# Fitting a nanobody to a tRNA-binding domain

A phenylalanine sits on a strand of the target, between an aspartate and a lysine, in a site that mixes oily side chains with positive charges. The target is the tRNA-binding domain of the phenylalanine–tRNA ligase beta subunit from Sodalis glossinidius, and the binder is a nanobody. Every structure and outcome here is computed rather than measured.

Target sequence: AGRFTGVVVGRVVECRQHSNADKLRVTKVDVGGERLLDIVCGAPNCRAGLRVAVAMLGAVLPGDFKIKVAKLRGEPSEGMLCSFSELGITGDHDGIIELPAEAPIGQDIR

Starting nanobody: EVQLQESGGGLVQAGGSLRLSCAASGRTSIIFIVGWFRQAPGKEREFVAEIIWRLDVTYYADSVKGRFTISRDNAKNTVYLQMNSLKPEDTAVYYCAAVVDSDNKYAYWGQGTQVTVSS

Here is the predicted structure of the unmutated complex.
């Protein structure tokens, strides 16, 4: 089954091109906590203002894929902006999930 | 766990091409990054190329940029390294390696395949 835990609604506050990788974006993401999260994203649709599905540190994605602190091409990443396929949800779009603008930040996406 | 098996190495003349394959098996759902490394006699193992599996984003060492291409076939759980315009200094044992989960350490390694480029 396509079960997952630890995925919440976030909003991309900042999105800049990664200094060492043209296809990577370095983001700051609001998930309703005390500080913004630093997350590296490789999706072409990643942009400031977007509501996204954020796999938090300690999240477990389908296939037992665990979210840990990572460093991608020299930039720290403390979560993942998920695509439909990463959540085991059947979909026909590439890129990360775009949630409605009114999706409540911090809410468990399930 | 994850098992990696390289193939495609061999002897080739300078200017030639080879394609290496890295077949992944086991718990392939936890693979995050697959990379190629190489080690020439008397030298430290060096990074060649990697693909961030879940993002289909690639990165190359400067010494191979423009000559080598890393790609993947999701249906076969296989990563390829297409090596063109080979030089004698590309001679090395080439290793496939994997990062699992959203980690930043290559934890699983293949046994290596020899590539020899003659002048």
């Amino acid at each position: 089954a396509g079960r997952f835990t630890g995925v919440v609604v976030g909003r991309v506050v900042e999105c800049r091109q990664h200094s060492n990788a043209d296809k990577l974006r370095v983001t700051k993401v609001d998930v309703g906590g005390e500080r913004l999260l630093d997350i590296v994203c490789g999706a072409p649709n990643c942009r400031a203002g977007l509501r996204v599905a954020v796999a938090m540190l300690g999240a477990v994605l389908p296939g037992d894929f665990k979210i840990k602190v990572a460093k991608l091409r020299g930039e720290p990443s403390e979560g993942m902006l998920c695509s439909f396929s990463e959540l085991g949800i059947t979909g026909d779009h590439d890129g990360i999930i775009e949630l409605p603008a009114e999706a409540p930040i911090g809410q468990d996406i399930r | 766990e994850v098992q990696l098996q390289e193939s495609g190495g061999g002897l080739v003349q300078a200017g030639g091409s080879l394609r290496l394959s890295c077949a992944a098996s086991g718990r392939t759902s936890i693979i995050f990054i697959v990379g190629w490394f190489r080690q020439a006699p008397g030298k430290e193992r060096e990074f060649v190329a990697e693909i961030i599996w879940r993002l289909d984003v690639t990165y190359y060492a400067d010494s191979v940029k423009g000559r080598f291409t890393i790609s993947r076939d999701n249906a076969k759980n296989t990563v390829y390294l297409q090596m063109n315009s080979l030089k004698p200094e590309d001679t090395a044992v080439y290793y496939c390696a994997a990062v699992v989960d959203s980690d930043n350490k290559y934890a699983y390694w293949g046994q290596g395949t020899q590539v020899t480029v003659s002048s």

That phenylalanine is the target's Phe65. Numbering runs sequentially along each chain, without an antibody scheme. Each trial makes one mutation in the nanobody's binding loops (CDR1, CDR2 or CDR3) and is compared with the working design, the best so far. Only an improvement is carried forward.

## 1. What does D101Y do in CDR3?

Result: The mutation is predicted to be severely damaging. The binder's Asp101 hydrogen-bonds to the backbone of target Lys66 and forms a salt bridge with target Lys68. With tyrosine, the nanobody cannot be placed reliably, perhaps because the ring is too bulky beside this strand.

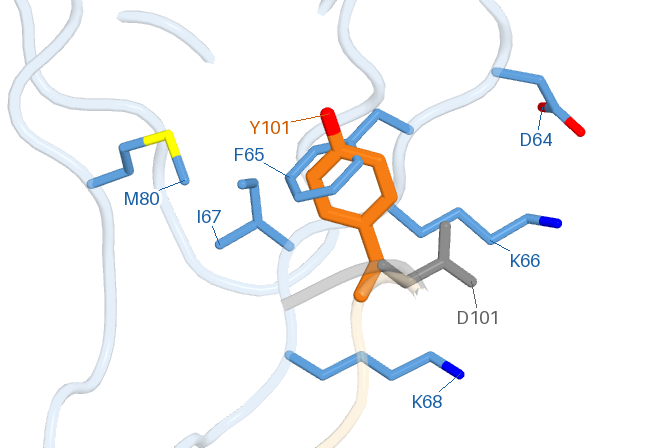
D101Y overlaid on the earlier pose, with the old side chain gray, the new one orange and target residues, including Lys66 and Lys68, blue. These views use one predicted model apiece and draw its polar contacts as dashes; the text goes by what most predictions agree on, which may be fewer bonds.

## 2. How does R54K fare in CDR2?

Result: R54K is predicted to be tolerated, with no gain, so arginine stays. Both side chains rest against target Phe65, suggesting that either long, positively charged residue can cover the ring.

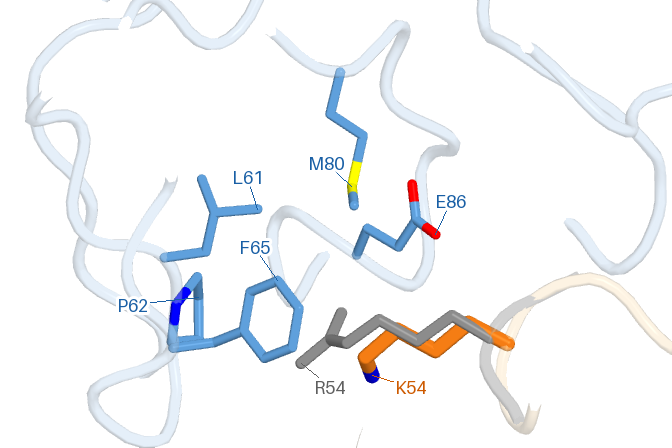
R54K with target Phe65, Met80 and Glu86.

## 3. What happens with I30Y in CDR1?

Result: This variant is far inferior by the score. The binder's Ile30 only grazes target Gly63, Asp64 and Phe65, yet tyrosine leaves no dependable model of the complex. Such light contacts do not explain so large a loss.

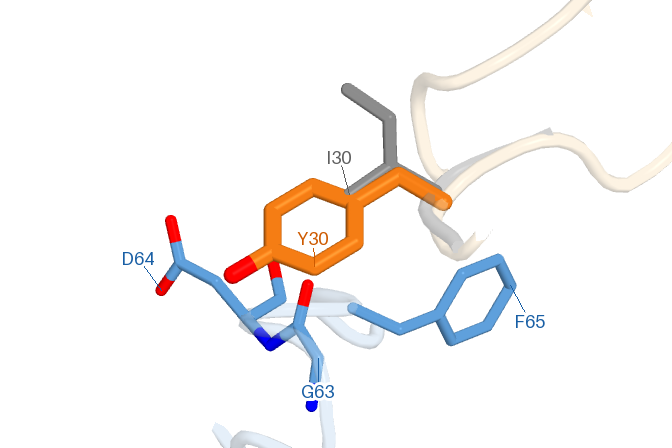
I30Y overlaid on the earlier pose, near target Gly63, Asp64 and Phe65.

## 4. Does I33V matter in CDR1?

Result: The score is essentially unchanged, and isoleucine stays. The binder's Ile33 brushes target Leu72, while the shorter valine makes no consistent contact. That touch probably contributes little.

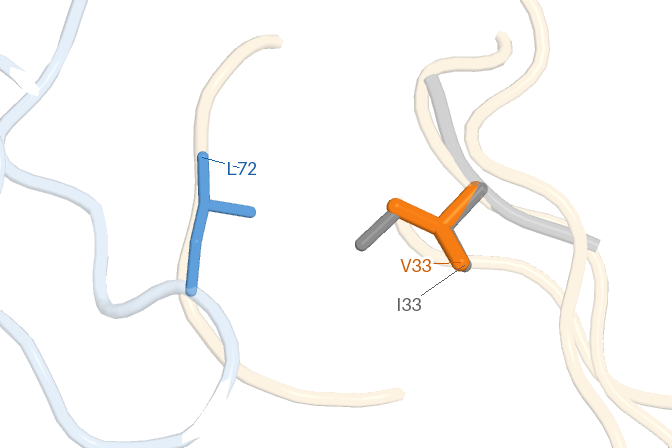
I33V beside target Leu72.

## 5. What is the effect of D101V?

Result: Valine is predicted to be highly damaging. It cannot reproduce aspartate's side-chain polar contacts along target Lys66 and Lys68, and no convincing binding arrangement emerges. Since valine is small, bulk alone seems not to explain this position's sensitivity.

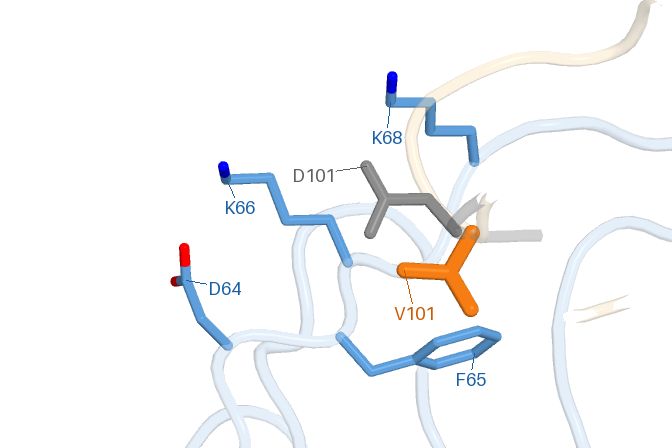
D101V overlaid on the earlier pose, beside target Lys66 and Lys68.

## 6. How does D101N compare?

Result: Asparagine is predicted to be tolerated, though it is not adopted. It loses the salt bridge to target Lys68 but keeps the hydrogen bond to the backbone of target Lys66. In this design, a short polar side chain appears to be enough.

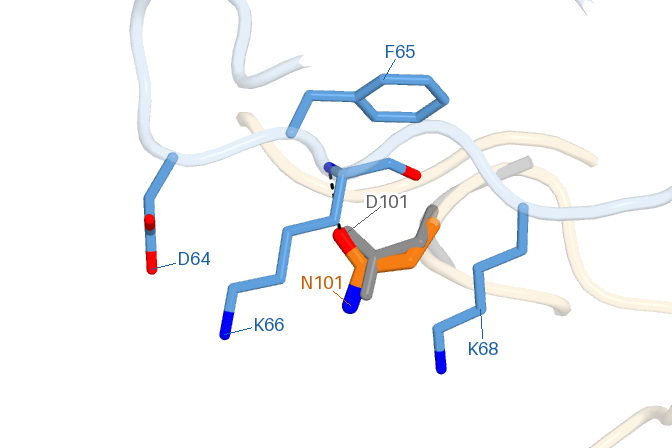
D101N with target Lys66 and Lys68.

## 7. What does S102R do in CDR3?

Result: S102R is inferior by the score. The binder's Ser102 nestles against target Phe65 and Ile67 and hydrogen-bonds to the target backbone at Lys66 and Lys68. Arginine makes the docking uncertain, possibly because it is long and brings positive charge close to lysines.

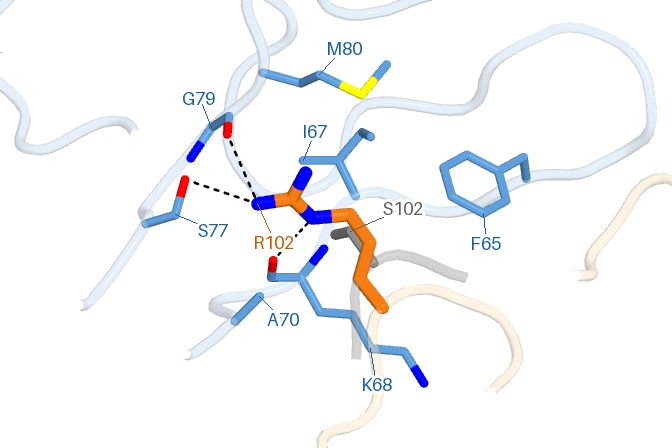
S102R among target Phe65, Ile67, Ser77 and Met80.

## 8. What happens with V57Q in CDR2?

Result: The change is predicted to be strongly damaging. The binder's Val57 sits against target Lys23 and Leu24, whereas the glutamine variant finds no trustworthy placement. A longer side chain may crowd this target loop.

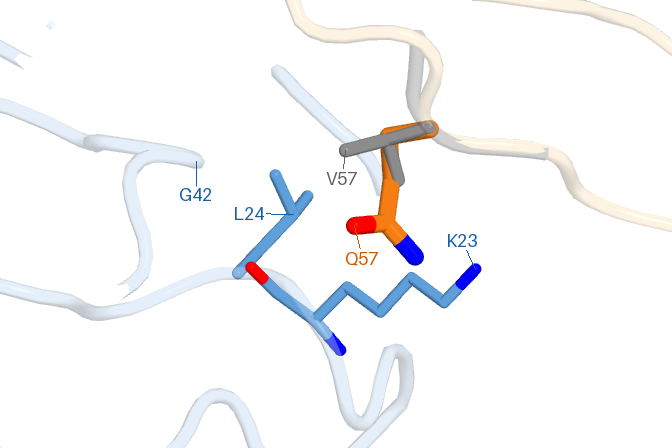
V57Q overlaid on the earlier pose, with target Lys23, Leu24 and Gly42.

## 9. Does S29T matter in CDR1?

Result: The two designs are about level by the score, so serine remains. Threonine also carries a hydroxyl and preserves the hydrogen bond to the backbone of target Gly63. Its extra methyl brings no evident benefit.

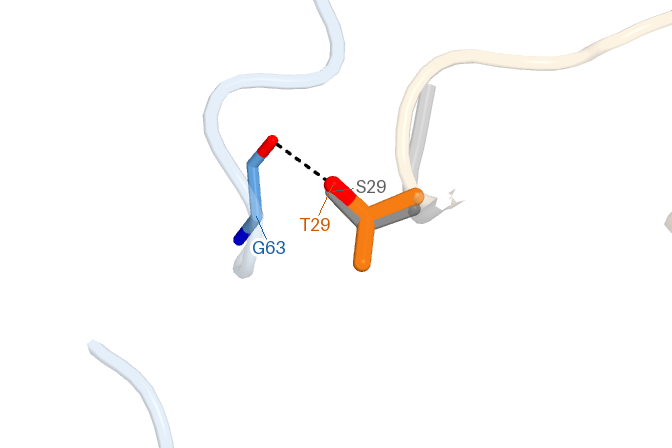
S29T beside target Gly63.

## 10. How does L55S fare in CDR2?

Result: By the score, serine is far inferior. The binder's Leu55 lies against target Gly42, and without it the complex cannot be modelled with confidence. Glycine leaves its backbone exposed, and leucine probably supplies a nonpolar cover that serine cannot.

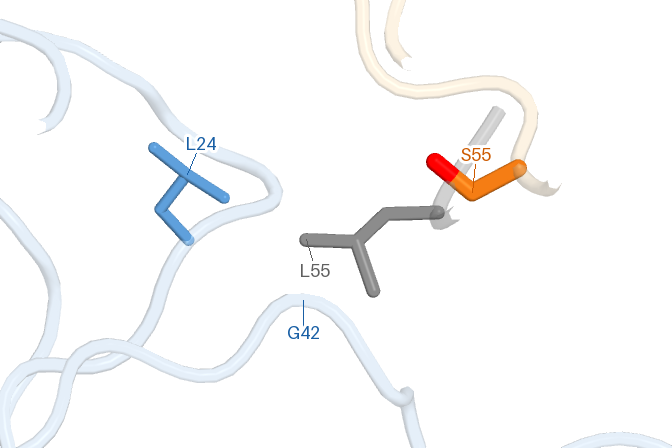
L55S overlaid on the earlier pose, with target Leu24 and Gly42.

## 11. What is the effect of E50Q in CDR2?

Result: E50Q is predicted to be severely damaging. The binder's Glu50 forms a salt bridge with target Arg73, while the variant has no reliable binding position. Glutamine keeps nearly the same shape, which points to the lost charge as the cause.

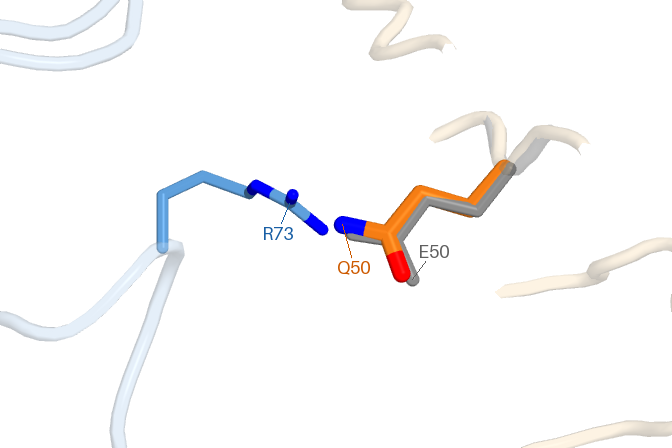
E50Q overlaid on the earlier pose, beside target Arg73.

## 12. How does V57S compare?

Result: Serine is predicted to be tolerated, without displacing valine from the working design. It gives up contact with target Lys23 but still meets target Leu24, which the binder's Leu55 now touches in place of its Ile52. Set beside V57Q, this suggests that size matters more here than polarity.

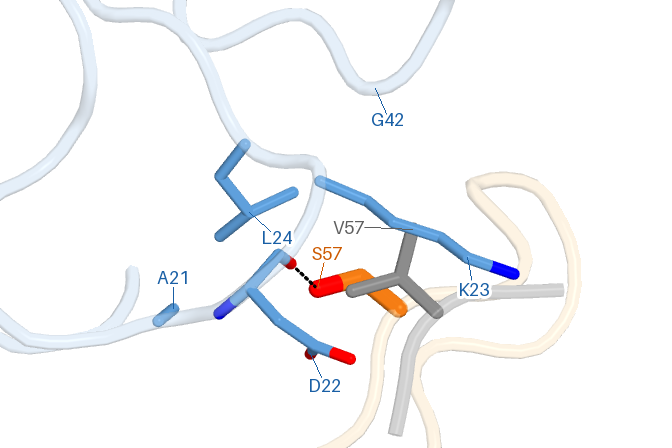
V57S with target Lys23, Leu24 and Gly42.

## 13. What happens with S102H?

Result: Histidine is predicted to be advantageous, and it enters the working design. It keeps serine's contacts with target Phe65 and Ile67 and reaches on to target Ser77 and Met80, hydrogen-bonding to Ser77 and to the backbone of target Gly79. Main-chain pairing with the target now extends from Lys66 to Lys68, and the binder's Asn104 gains a hydrogen bond to the backbone of target Lys71.

A compact ring with polar nitrogens seems to suit this recess, filling space while satisfying the polar groups that line it.

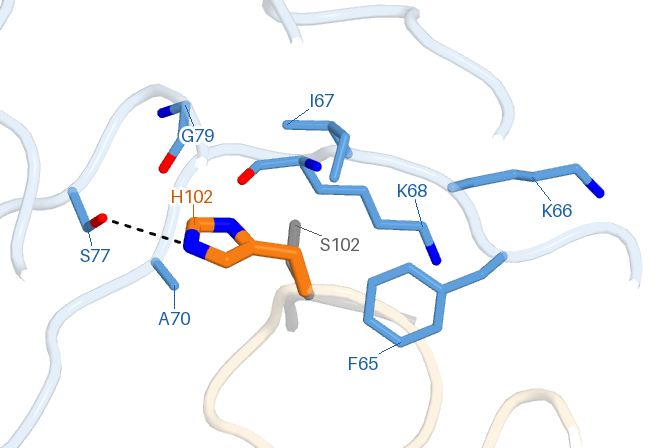
S102H among target Phe65, Ile67, Ser77 and Gly79.

## 14. What does D101N do alongside His102?

Result: This time the mutation is far inferior by the score, and aspartate stays. Asparagine retains only the hydrogen bond to the backbone of target Lys66. Next door, the binder's His102 gains contact with target Lys68 and Ala70, but loses its main-chain bond to Lys68 and its hold on target Ser77.

Aspartate's salt bridge may help seat the histidine. A mutation tolerated in one design can be costly once its neighbour changes.

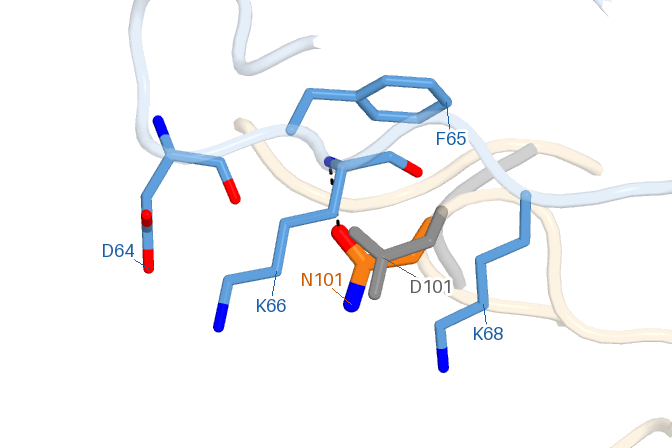
D101N with target Asp64, Phe65, Lys66 and Lys68.

## 15. How does F32L fare in CDR1?

Result: Leucine is predicted to be very damaging. The binder's Phe32 touches both Phe65 and Leu72 of the target, and the variant cannot be docked convincingly. Leucine is also hydrophobic, so the ring's reach or flat shape probably matters.

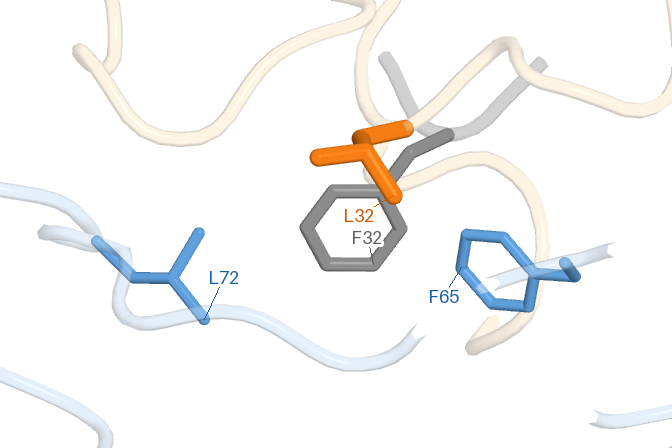
F32L with target Phe65 and Leu72.

## 16. What is the effect of H102F?

Result: Phenylalanine is inferior by the score, so histidine remains. The new ring touches more of the target, adding Ala70 and Leu72, and the main-chain pairing survives. However, it cannot make histidine's side-chain hydrogen bonds to target Ser77 and the backbone of Lys68 and Gly79. Extra packing apparently does not repay that loss.

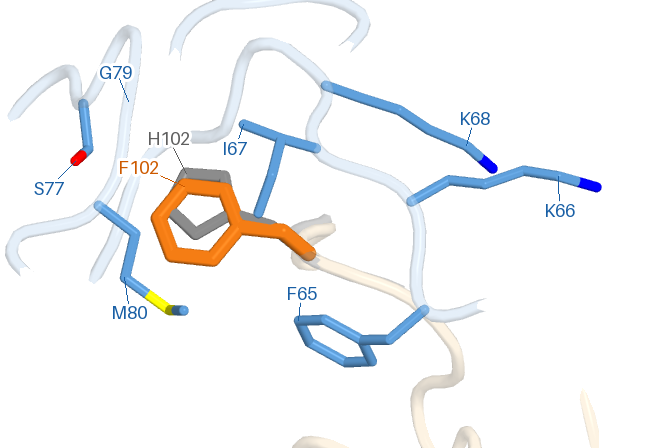
H102F among target Phe65, Ser77, Gly79 and Met80.

## 17. Does S29A matter?

Result: S29A is predicted to be tolerated, but offers no gain and is not kept. Alanine loses the hydrogen bond to target Gly63 and merely skims the surface, so that bond seems dispensable.

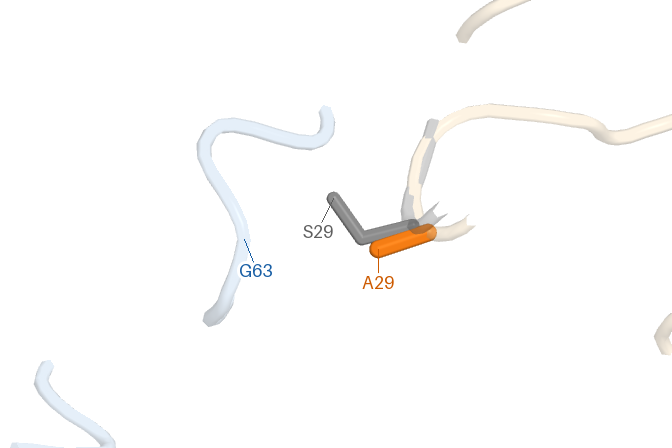
S29A beside target Gly63.

## 18. How does F32S compare?

Result: The variant is far inferior by the score. Serine removes the ring that spans target Phe65 and Leu72, leaving no credible model of the complex. As with leucine, the likely problem is lost hydrophobic coverage.

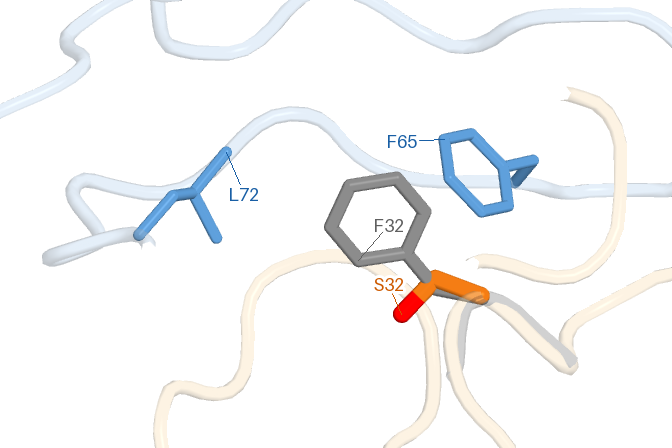
F32S overlaid on the earlier pose, with target Phe65 and Leu72.

## 19. What does N104D do in CDR3?

Result: Aspartate is superior by the score and joins the working design. Like asparagine, it lies against target Ala70 and Lys71 and hydrogen-bonds to the Lys71 backbone, so the contacts do not explain the gain. General attraction to the nearby lysines is plausible, although no new salt bridge appears.

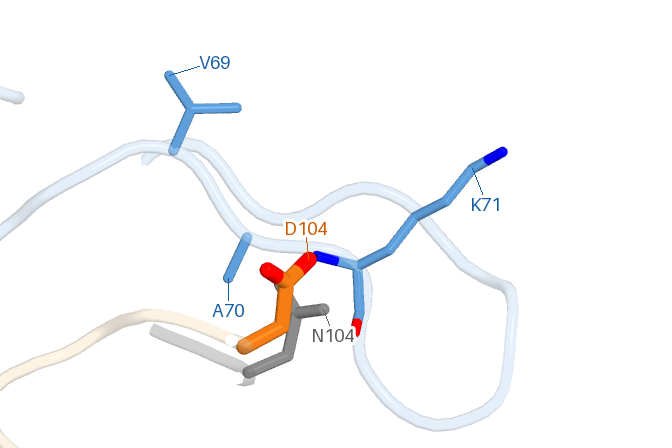
N104D with target Val69, Ala70 and Lys71.

## The resulting design

The best design carries S102H and N104D. It is far superior to the start by the score, and its interface is predicted with moderate confidence.

Final sequence: EVQLQESGGGLVQAGGSLRLSCAASGRTSIIFIVGWFRQAPGKEREFVAEIIWRLDVTYYADSVKGRFTISRDNAKNTVYLQMNSLKPEDTAVYYCAAVVDHDDKYAYWGQGTQVTVSS

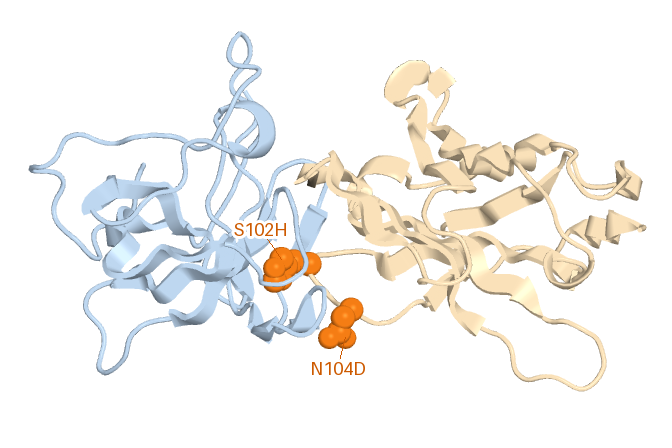
The final complex, with the target pale blue, the binder pale orange and the side chains changed by S102H and N104D as orange spheres.

## What this target wants from a binder

The predictions favor a CDR3 that pairs with the target backbone at Lys66 and Lys68. At binder position 102, histidine does best, combining packing with hydrogen bonds; arginine and phenylalanine both set the design back. Acidic neighbours suit the target's lysines: the binder's Asp101 and the unvaried Asp103 pair with target Lys68, while its Asp104 lies by target Lys71.

Elsewhere on the binder, the predictions favor an aromatic Phe32 across target Phe65 and Leu72, a charged Glu50 opposite target Arg73, a nonpolar Leu55 over target Gly42, and a small residue at 57. Positions 29, 33 and 54 accept the conservative changes tried.

They argue against shrinking the binder's Phe32 or Leu55, neutralizing its Glu50, and placing tyrosine at 30 or glutamine at 57. At 101, avoid tyrosine and valine, and even asparagine once His102 is in place.